The target was an HPr family phosphocarrier protein from Sphingomonadales: MQARTISRSPQNFWGKRSEAGKRSAWGSNRLSKVSAQVLIVNKRGLHARASAKFVGTVAAMQGANVQVTKDRHSAAGGSILGLMMLGAAKGDEITISVEGSDAETQLAELVALIDTGFGED

The starting binder was an antibody Fv: VH: QVQLVQSGAEVKKPGSSVKVSCKASGYSSTNLLISWVRQAPGQGLEYLGIIVQKFDYRNYNEKFKGRVTITADKSTSTAYMELSSLRSEDTAVYYCARIERDGDDNLNSIDVWGQGTMVTVSS VL: DVVMTQSPLSLPVTLGQPASISCRSSQSVLINAENSALYWFQQRPGQSPRRLIYKASNRDSGVPDRFSGSGSGTDFTLKISRVEAEDVGVYYCMQSLRLPWTFGQGTKLEIK

This is the structural model for those sequences.
Amino acid sequence: MQARTISRSPQNFWGKRSEAGKRSAWGSNRLSKVSAQVLIVNKRGLHARASAKFVGTVAAMQGANVQVTKDRHSAAGGSILGLMMLGAAKGDEITISVEGSDAETQLAELVALIDTGFGED
Amino acid sequence: QVQLVQSGAEVKKPGSSVKVSCKASGYSSTNLLISWVRQAPGQGLEYLGIIVQKFDYRNYNEKFKGRVTITADKSTSTAYMELSSLRSEDTAVYYCARIERDGDDNLNSIDVWGQGTMVTVSS
Amino acid sequence: DVVMTQSPLSLPVTLGQPASISCRSSQSVLINAENSALYWFQQRPGQSPRRLIYKASNRDSGVPDRFSGSGSGTDFTLKISRVEAEDVGVYYCMQSLRLPWTFGQGTKLEIK
């Protein structure tokens, strides 16, 4: 099976929607799919403790479908074991994707968690 | 190709401990990812715990409240499960099972089971 | 913990007839929009369990095409299109999204 293309809104449209010029009952869509590439900055990377913090953050979200990808492998954002098995180390890039009605805000929260190194050295 | 061979059946008294071994063979990976599952006679399957050797990570089903200890020896490709303070309701077949990635998704799933180890707890 | 509930628990079937087993989870086990962390195992009498279906709908290597899985999120089904004598055993669903991993109670399939 070929590597999956990450399901993303084209061009990560913060504040942009393609051709939808008006919102109406027929054209309104509250669900979005957004993604970001993030660099792992903490010393131990996405090990058990960091993965647990990520999962805990995802568990507090309403209606979010979160996926994390490294290279050709992906894990559900709610799976500690899946996240650890990605093997993301300091200096590796991962892709976080979020789908849902509040996806942009939820993605930003997860990016901030990673950018701060999961509160670790 | 991959095989998990477990230690033999055991008969134990209440209050004692049992340690079951699980040796992986036919396996070229350097790191074991092993789960333990038990099955009481005529009953269903019950998760005990997991070891992720690469990260020295262990998780235990809290139902057992610290009675389960899972370890691994990388040099012998062997995992161990120890259950302490045995009771008659611990009588079961104990399985080790390997967890592997499923295709391109990094999902863990049980794909290879050991032959099982019968542990009988009786006075 | 995610509770997995199977129905029926006992399933007598005439040879050559179809069989269907339901599995429901107390929480969604979706990985993403397309995949669920839901697995089906077969345990023949006196044997270790064997994986049949991974990610709800994918047949494992060597599993006959009379076995199929379907469903997403919380509701799943294992179907056997025509039951054969070697299909006797107990069938379990399992979720692997969250620790602890949890199994359904099992469905005992027998030839009547």

The site combined a largely hydrophobic helical stretch (I80, L81, G82, M84, M85, L86) with loop residues G78 and S79, strand residues N65, Q67 and H73 to A76, and helical residues A48, V55 and A59. Target residues carry no prefix; H: and L: mark the binder's heavy and light chains, each numbered sequentially. Every structure and binding effect here was computed, and none was measured.

We began with the starting design as the current lead. The first candidate combined H:F55I, H:R101L, H:D105Y and L:L97E. H:F55 had rested against M84 and M85, and H:R101 had hydrogen-bonded to H73 and the M85 backbone. H:D105 had grazed S74, and L:L97 had grazed A76, G78 and S79. These substitutions made the predicted interaction far weaker, and the lead stayed. No reliable pose emerged to explain why.

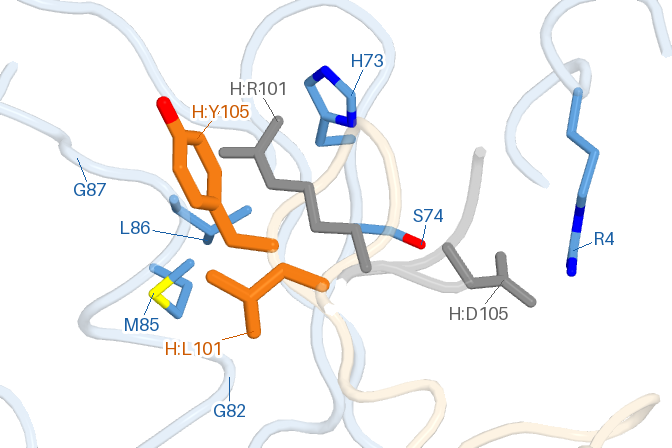
H:D105Y and H:R101L are overlaid on the earlier pose near H73, S74 and M85, with old side chains gray, new ones orange and target residues blue. The close-ups each come from a single predicted structure, whose polar contacts are dashed; only those that persist from model to model count as bonds in the text.

Next came H:F55I, H:R101T, H:D105S and H:N108D, revisiting three of those positions and adding H:N108, which had touched L81. The predicted outcome was essentially no change, so none was kept. In a shifted pose, H:I55 still met both methionines, H:T101 lost its partners, and H:D108 hydrogen-bonded to S79 and the I80 backbone. Gains and losses may have cancelled.

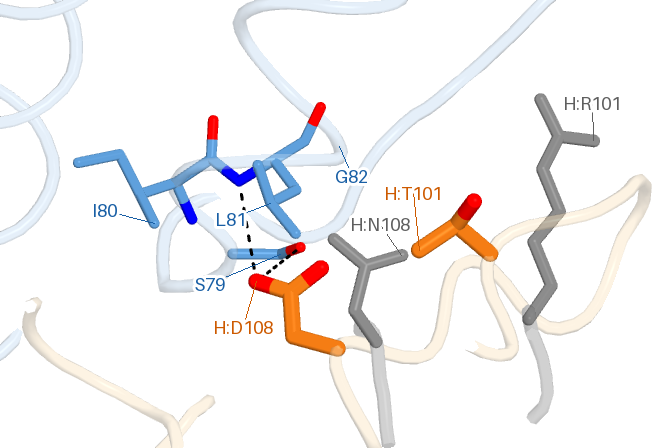
H:N108D and H:R101T are shown with S79, I80 and L81, the old binder overlaid on the new pose.

H:D104E and L:V29I altered an aspartate that had skimmed R72, H73 and S74, and a valine without a steady partner. In the model, this candidate performed like the current lead and was set aside. Both conservative replacements kept those roles, which probably explained the tie, although H:R101 lost its hydrogen bond to H73.

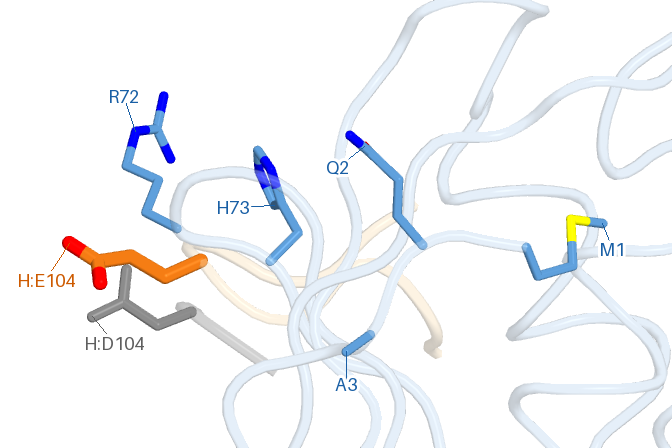
H:D104E is shown near R72 and H73.

Then came H:L33M, H:R101Q, H:D104P and H:N108S. H:L33 had scarcely reached M85, H:R101 had bonded to H73 and M85, H:D104 had skimmed R72 to S74, and H:N108 had touched L81. This candidate was predicted to outbind the current lead and replaced it. H:M33 and H:Q101 both settled against M85, while H:P104 and H:S108 made only glancing contacts. Elsewhere, H:Y57 gained I80 and L81, and L:L99 gained I80. Fuller coverage of the hydrophobic helix plausibly helped, though no single substitution could be credited.

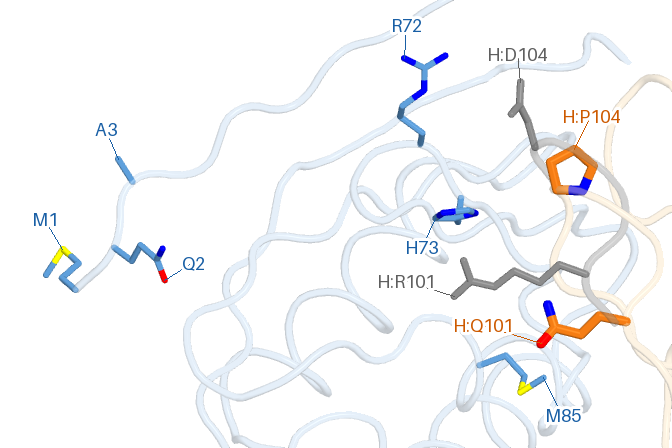
H:D104P and H:R101Q appear with R72, H73 and M85.

H:I50V and H:F55Y changed the residues lying against L81 and the two methionines, respectively. The computed consequence was weakened binding, and both were dropped. H:Y55 kept its contacts and added a hydrogen bond to the M84 backbone, but the shorter H:V50 no longer reached L81. That gap, or the cost of burying a hydroxyl, may have outweighed the new bond.

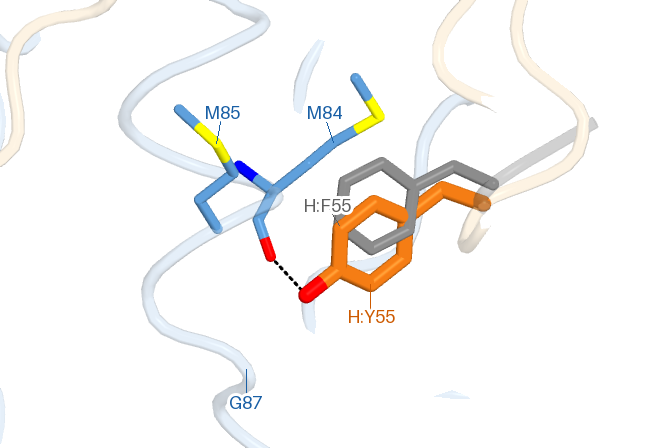
H:F55Y is shown beside M84, M85 and G87.

Another candidate paired H:F55L, at that same methionine contact, with H:P104E, where proline had brushed H73 and S74. With these in place, the modelled binder appeared to outbind the current lead, and both were carried forward. H:L55 retained M84 and M85, and H:E104 merely brushed S74. H:N106 came to rest against G82, while L:W101 left L81. Leucine may have fitted the flexible methionines better than a flat ring, but its effect was not isolated.

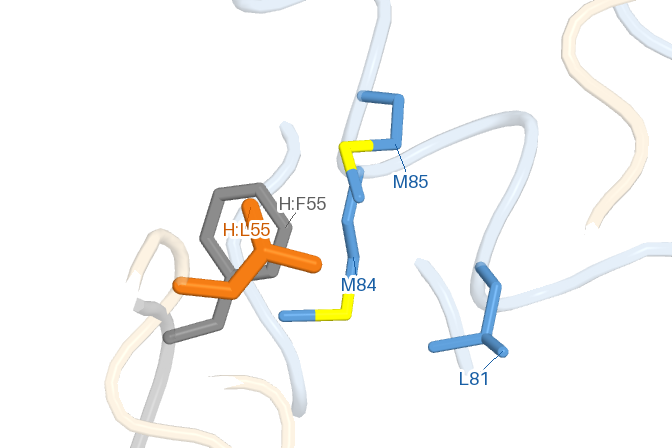
H:F55L is shown with L81, M84 and M85.

H:D105T and H:N106Q followed. The aspartate had lightly touched S74 and A75, and the asparagine had sat against A75 and G82. The pair made the predicted interaction neither stronger nor weaker, and the lead stood. Contacts were unchanged, suggesting that either amide suited this spot.

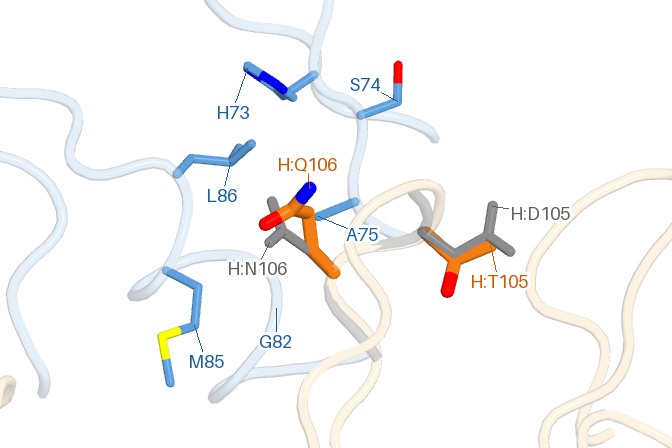
H:N106Q and H:D105T appear near S74, A75 and G82.

Those two positions changed again in H:D105F and H:N106D, alongside L:N32H and L:L99H. L:N32 had grazed N65 and Q67, and L:L99 had covered I80. The outcome for predicted engagement was a large loss, and the candidate was discarded. Without a dependable pose, I could only suspect the charge near G82 or the more polar side chain at I80.

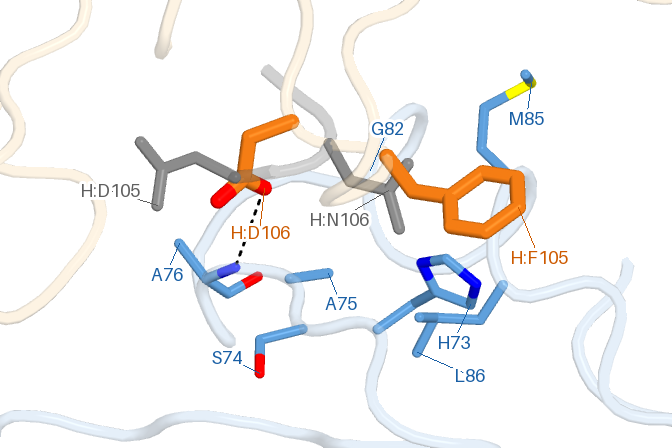
H:N106D and H:D105F are shown with S74, A75 and G82.

Next were H:Q101S, H:N106L, H:S108W and L:A33V. H:Q101 had contacted M85, and H:N106 had contacted A75 and G82; H:S108 had just reached L81, and L:A33 just reached N65. This binder underperformed the current lead in the model and was not kept. H:W108 engaged L81 and M85, and L:V33 stayed peripheral, but H:S101 lost M85 and H:L106 traded G82 for S74. Added hydrophobic bulk apparently did not make up for those losses.

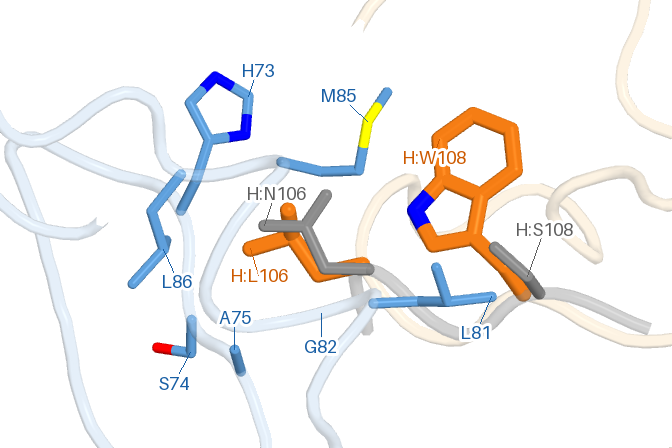
H:N106L and H:S108W appear with S74, A75, L81 and M85.

Then H:T30R, H:G103P, H:N106Q and L:V29I arrived together. H:T30 and L:V29 had lacked steady contacts, H:G103 had skimmed H73, and H:N106 had met A75 and G82. The candidate was predicted to outbind the current lead and took its place. The new residues made the same contacts, leaving the gain unexplained. Since H:N106Q and L:V29I had each appeared in ties, loop stiffening by proline or the arginine's charge were possible contributors.

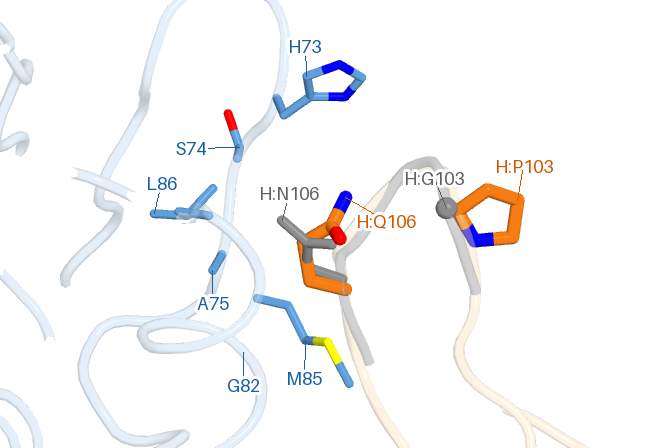
H:N106Q and H:G103P are shown near H73, A75 and G82.

H:V52Y and H:L55D replaced a valine at the edge of L81 and M85 and the leucine against both methionines. The predicted consequence was greatly weakened binding, so the lead remained. No trustworthy pose was found. A carboxylate is costly to bury against methionines, and tyrosine may have crowded the helix.

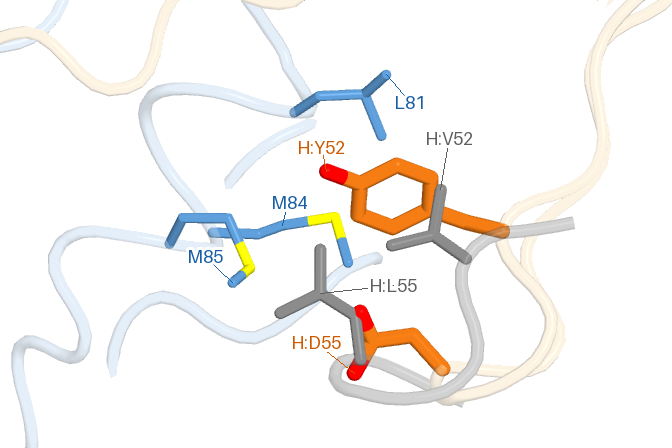
H:L55D and H:V52Y appear with L81, M84 and M85.

Another candidate carried H:V52I, H:K54L, H:Y57T and L:N32F. H:V52 had bordered L81 and M85, H:K54 had leaned on M85, H:Y57 had spanned A48, L81 and M84, and L:N32 had grazed N65 and Q67. With these in place, the modelled binder appeared to fall far below the current lead and was dropped. Its placement was again uncertain. Losing the broad tyrosine ring was one plausible cause.

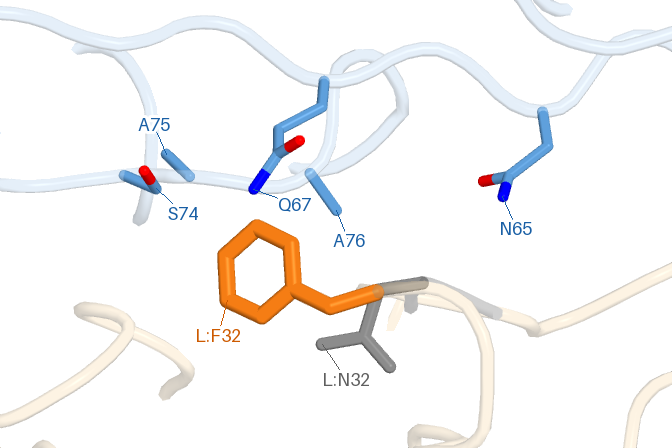
L:N32F is shown near N65, Q67 and A76.

H:Y57F, H:D105T, H:Q106H and L:R98Y came next. Besides that same tyrosine, they replaced H:D105, which had skirted S74 to A76, H:Q106 on A75 and G82, and L:R98 on A59. They made the predicted interaction weaker and were not retained. H:F57 exchanged A48 for I80, H:T105 stayed marginal, L:Y98 added G78, and H:H106 turned to H73 and M85. Leaving A75 and G82 may have been costly.

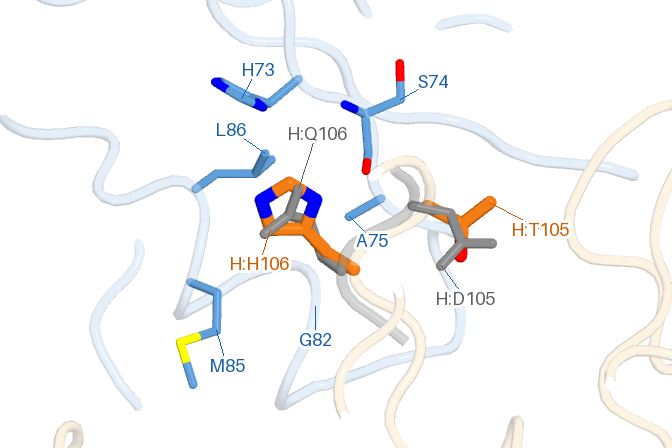
H:Q106H and H:D105T appear with H73, A75, G82 and M85.

Then came H:Q53R, H:Q101L, H:E104V and H:D105T. H:Q53 had had no steady partner, H:Q101 had met M85, and the acidic pair had hovered around S74. The computed outcome was a large loss, leaving the lead unchanged. The new residues made much the same contacts, but H:Q106 lost G82, and the L:I31 backbone lost its hydrogen bond to Q67. Removing two negative charges and adding a positive one may have disturbed the loops, though contacts hardly explained so large a drop.

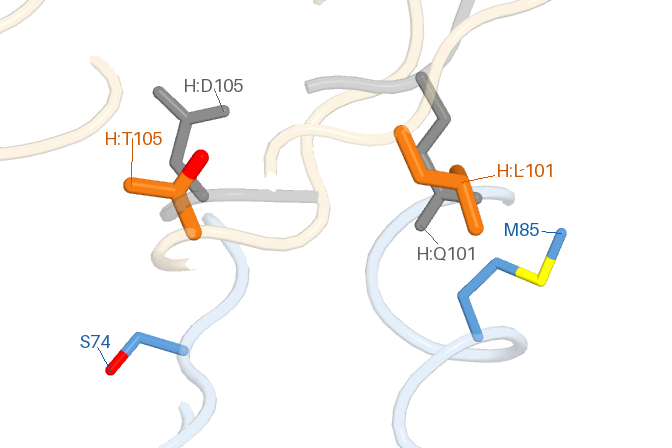
H:D105T and H:Q101L are shown with S74 and M85.

L:L97V and L:R98F changed a leucine lying over G78 and S79 and the arginine against A59. This binder was predicted to underperform the current lead and was set aside. Both new residues contacted only G78, and the L:I31 bond to Q67 disappeared. Despite contacts gained elsewhere, the longer original side chains may have seated the light chain better.

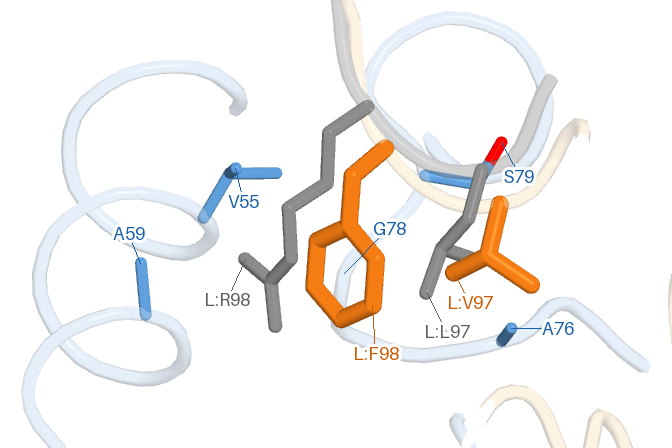
L:L97V and L:R98F appear with A59, G78 and S79.

The best design overall therefore carried H:T30R, H:L33M, H:F55L, H:R101Q, H:G103P, H:D104E, H:N106Q, H:N108S and L:V29I, and was predicted to bind far better than the start.

Its sequence was: VH: QVQLVQSGAEVKKPGSSVKVSCKASGYSSRNLMISWVRQAPGQGLEYLGIIVQKLDYRNYNEKFKGRVTITADKSTSTAYMELSSLRSEDTAVYYCARIEQDPEDQLSSIDVWGQGTMVTVSS VL: DVVMTQSPLSLPVTLGQPASISCRSSQSILINAENSALYWFQQRPGQSPRRLIYKASNRDSGVPDRFSGSGSGTDFTLKISRVEAEDVGVYYCMQSLRLPWTFGQGTKLEIK

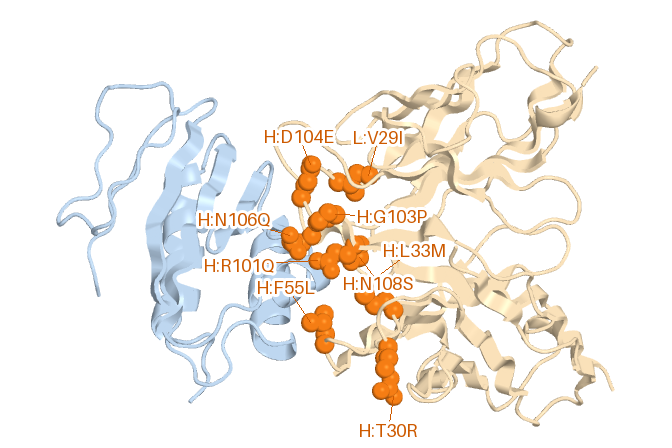
The final complex shows the target in pale blue and the binder in pale orange, with side chains that differ from the start as orange spheres.

So what did this target want? Substitutions always came in groups, so each preference remained an inference. The predictions favored close, mostly nonpolar coverage of the helix: H:M33, H:K54 and H:Q101 around M85, leucine at H:55 against both methionines, isoleucine at H:50 reaching L81, tyrosine at H:57 spanning A48, L81 and M84, and leucine at L:99 on I80. They also favored a neutral amide at H:106 against A75 and G82, the reach of L:L97 and L:R98 toward S79 and A59, and the L:I31 backbone bond to Q67. They disfavored candidates with a carboxylate at H:55 or H:106, smaller side chains at H:50 or H:57, leucine at H:101, or an H:106 side chain that strayed from G82.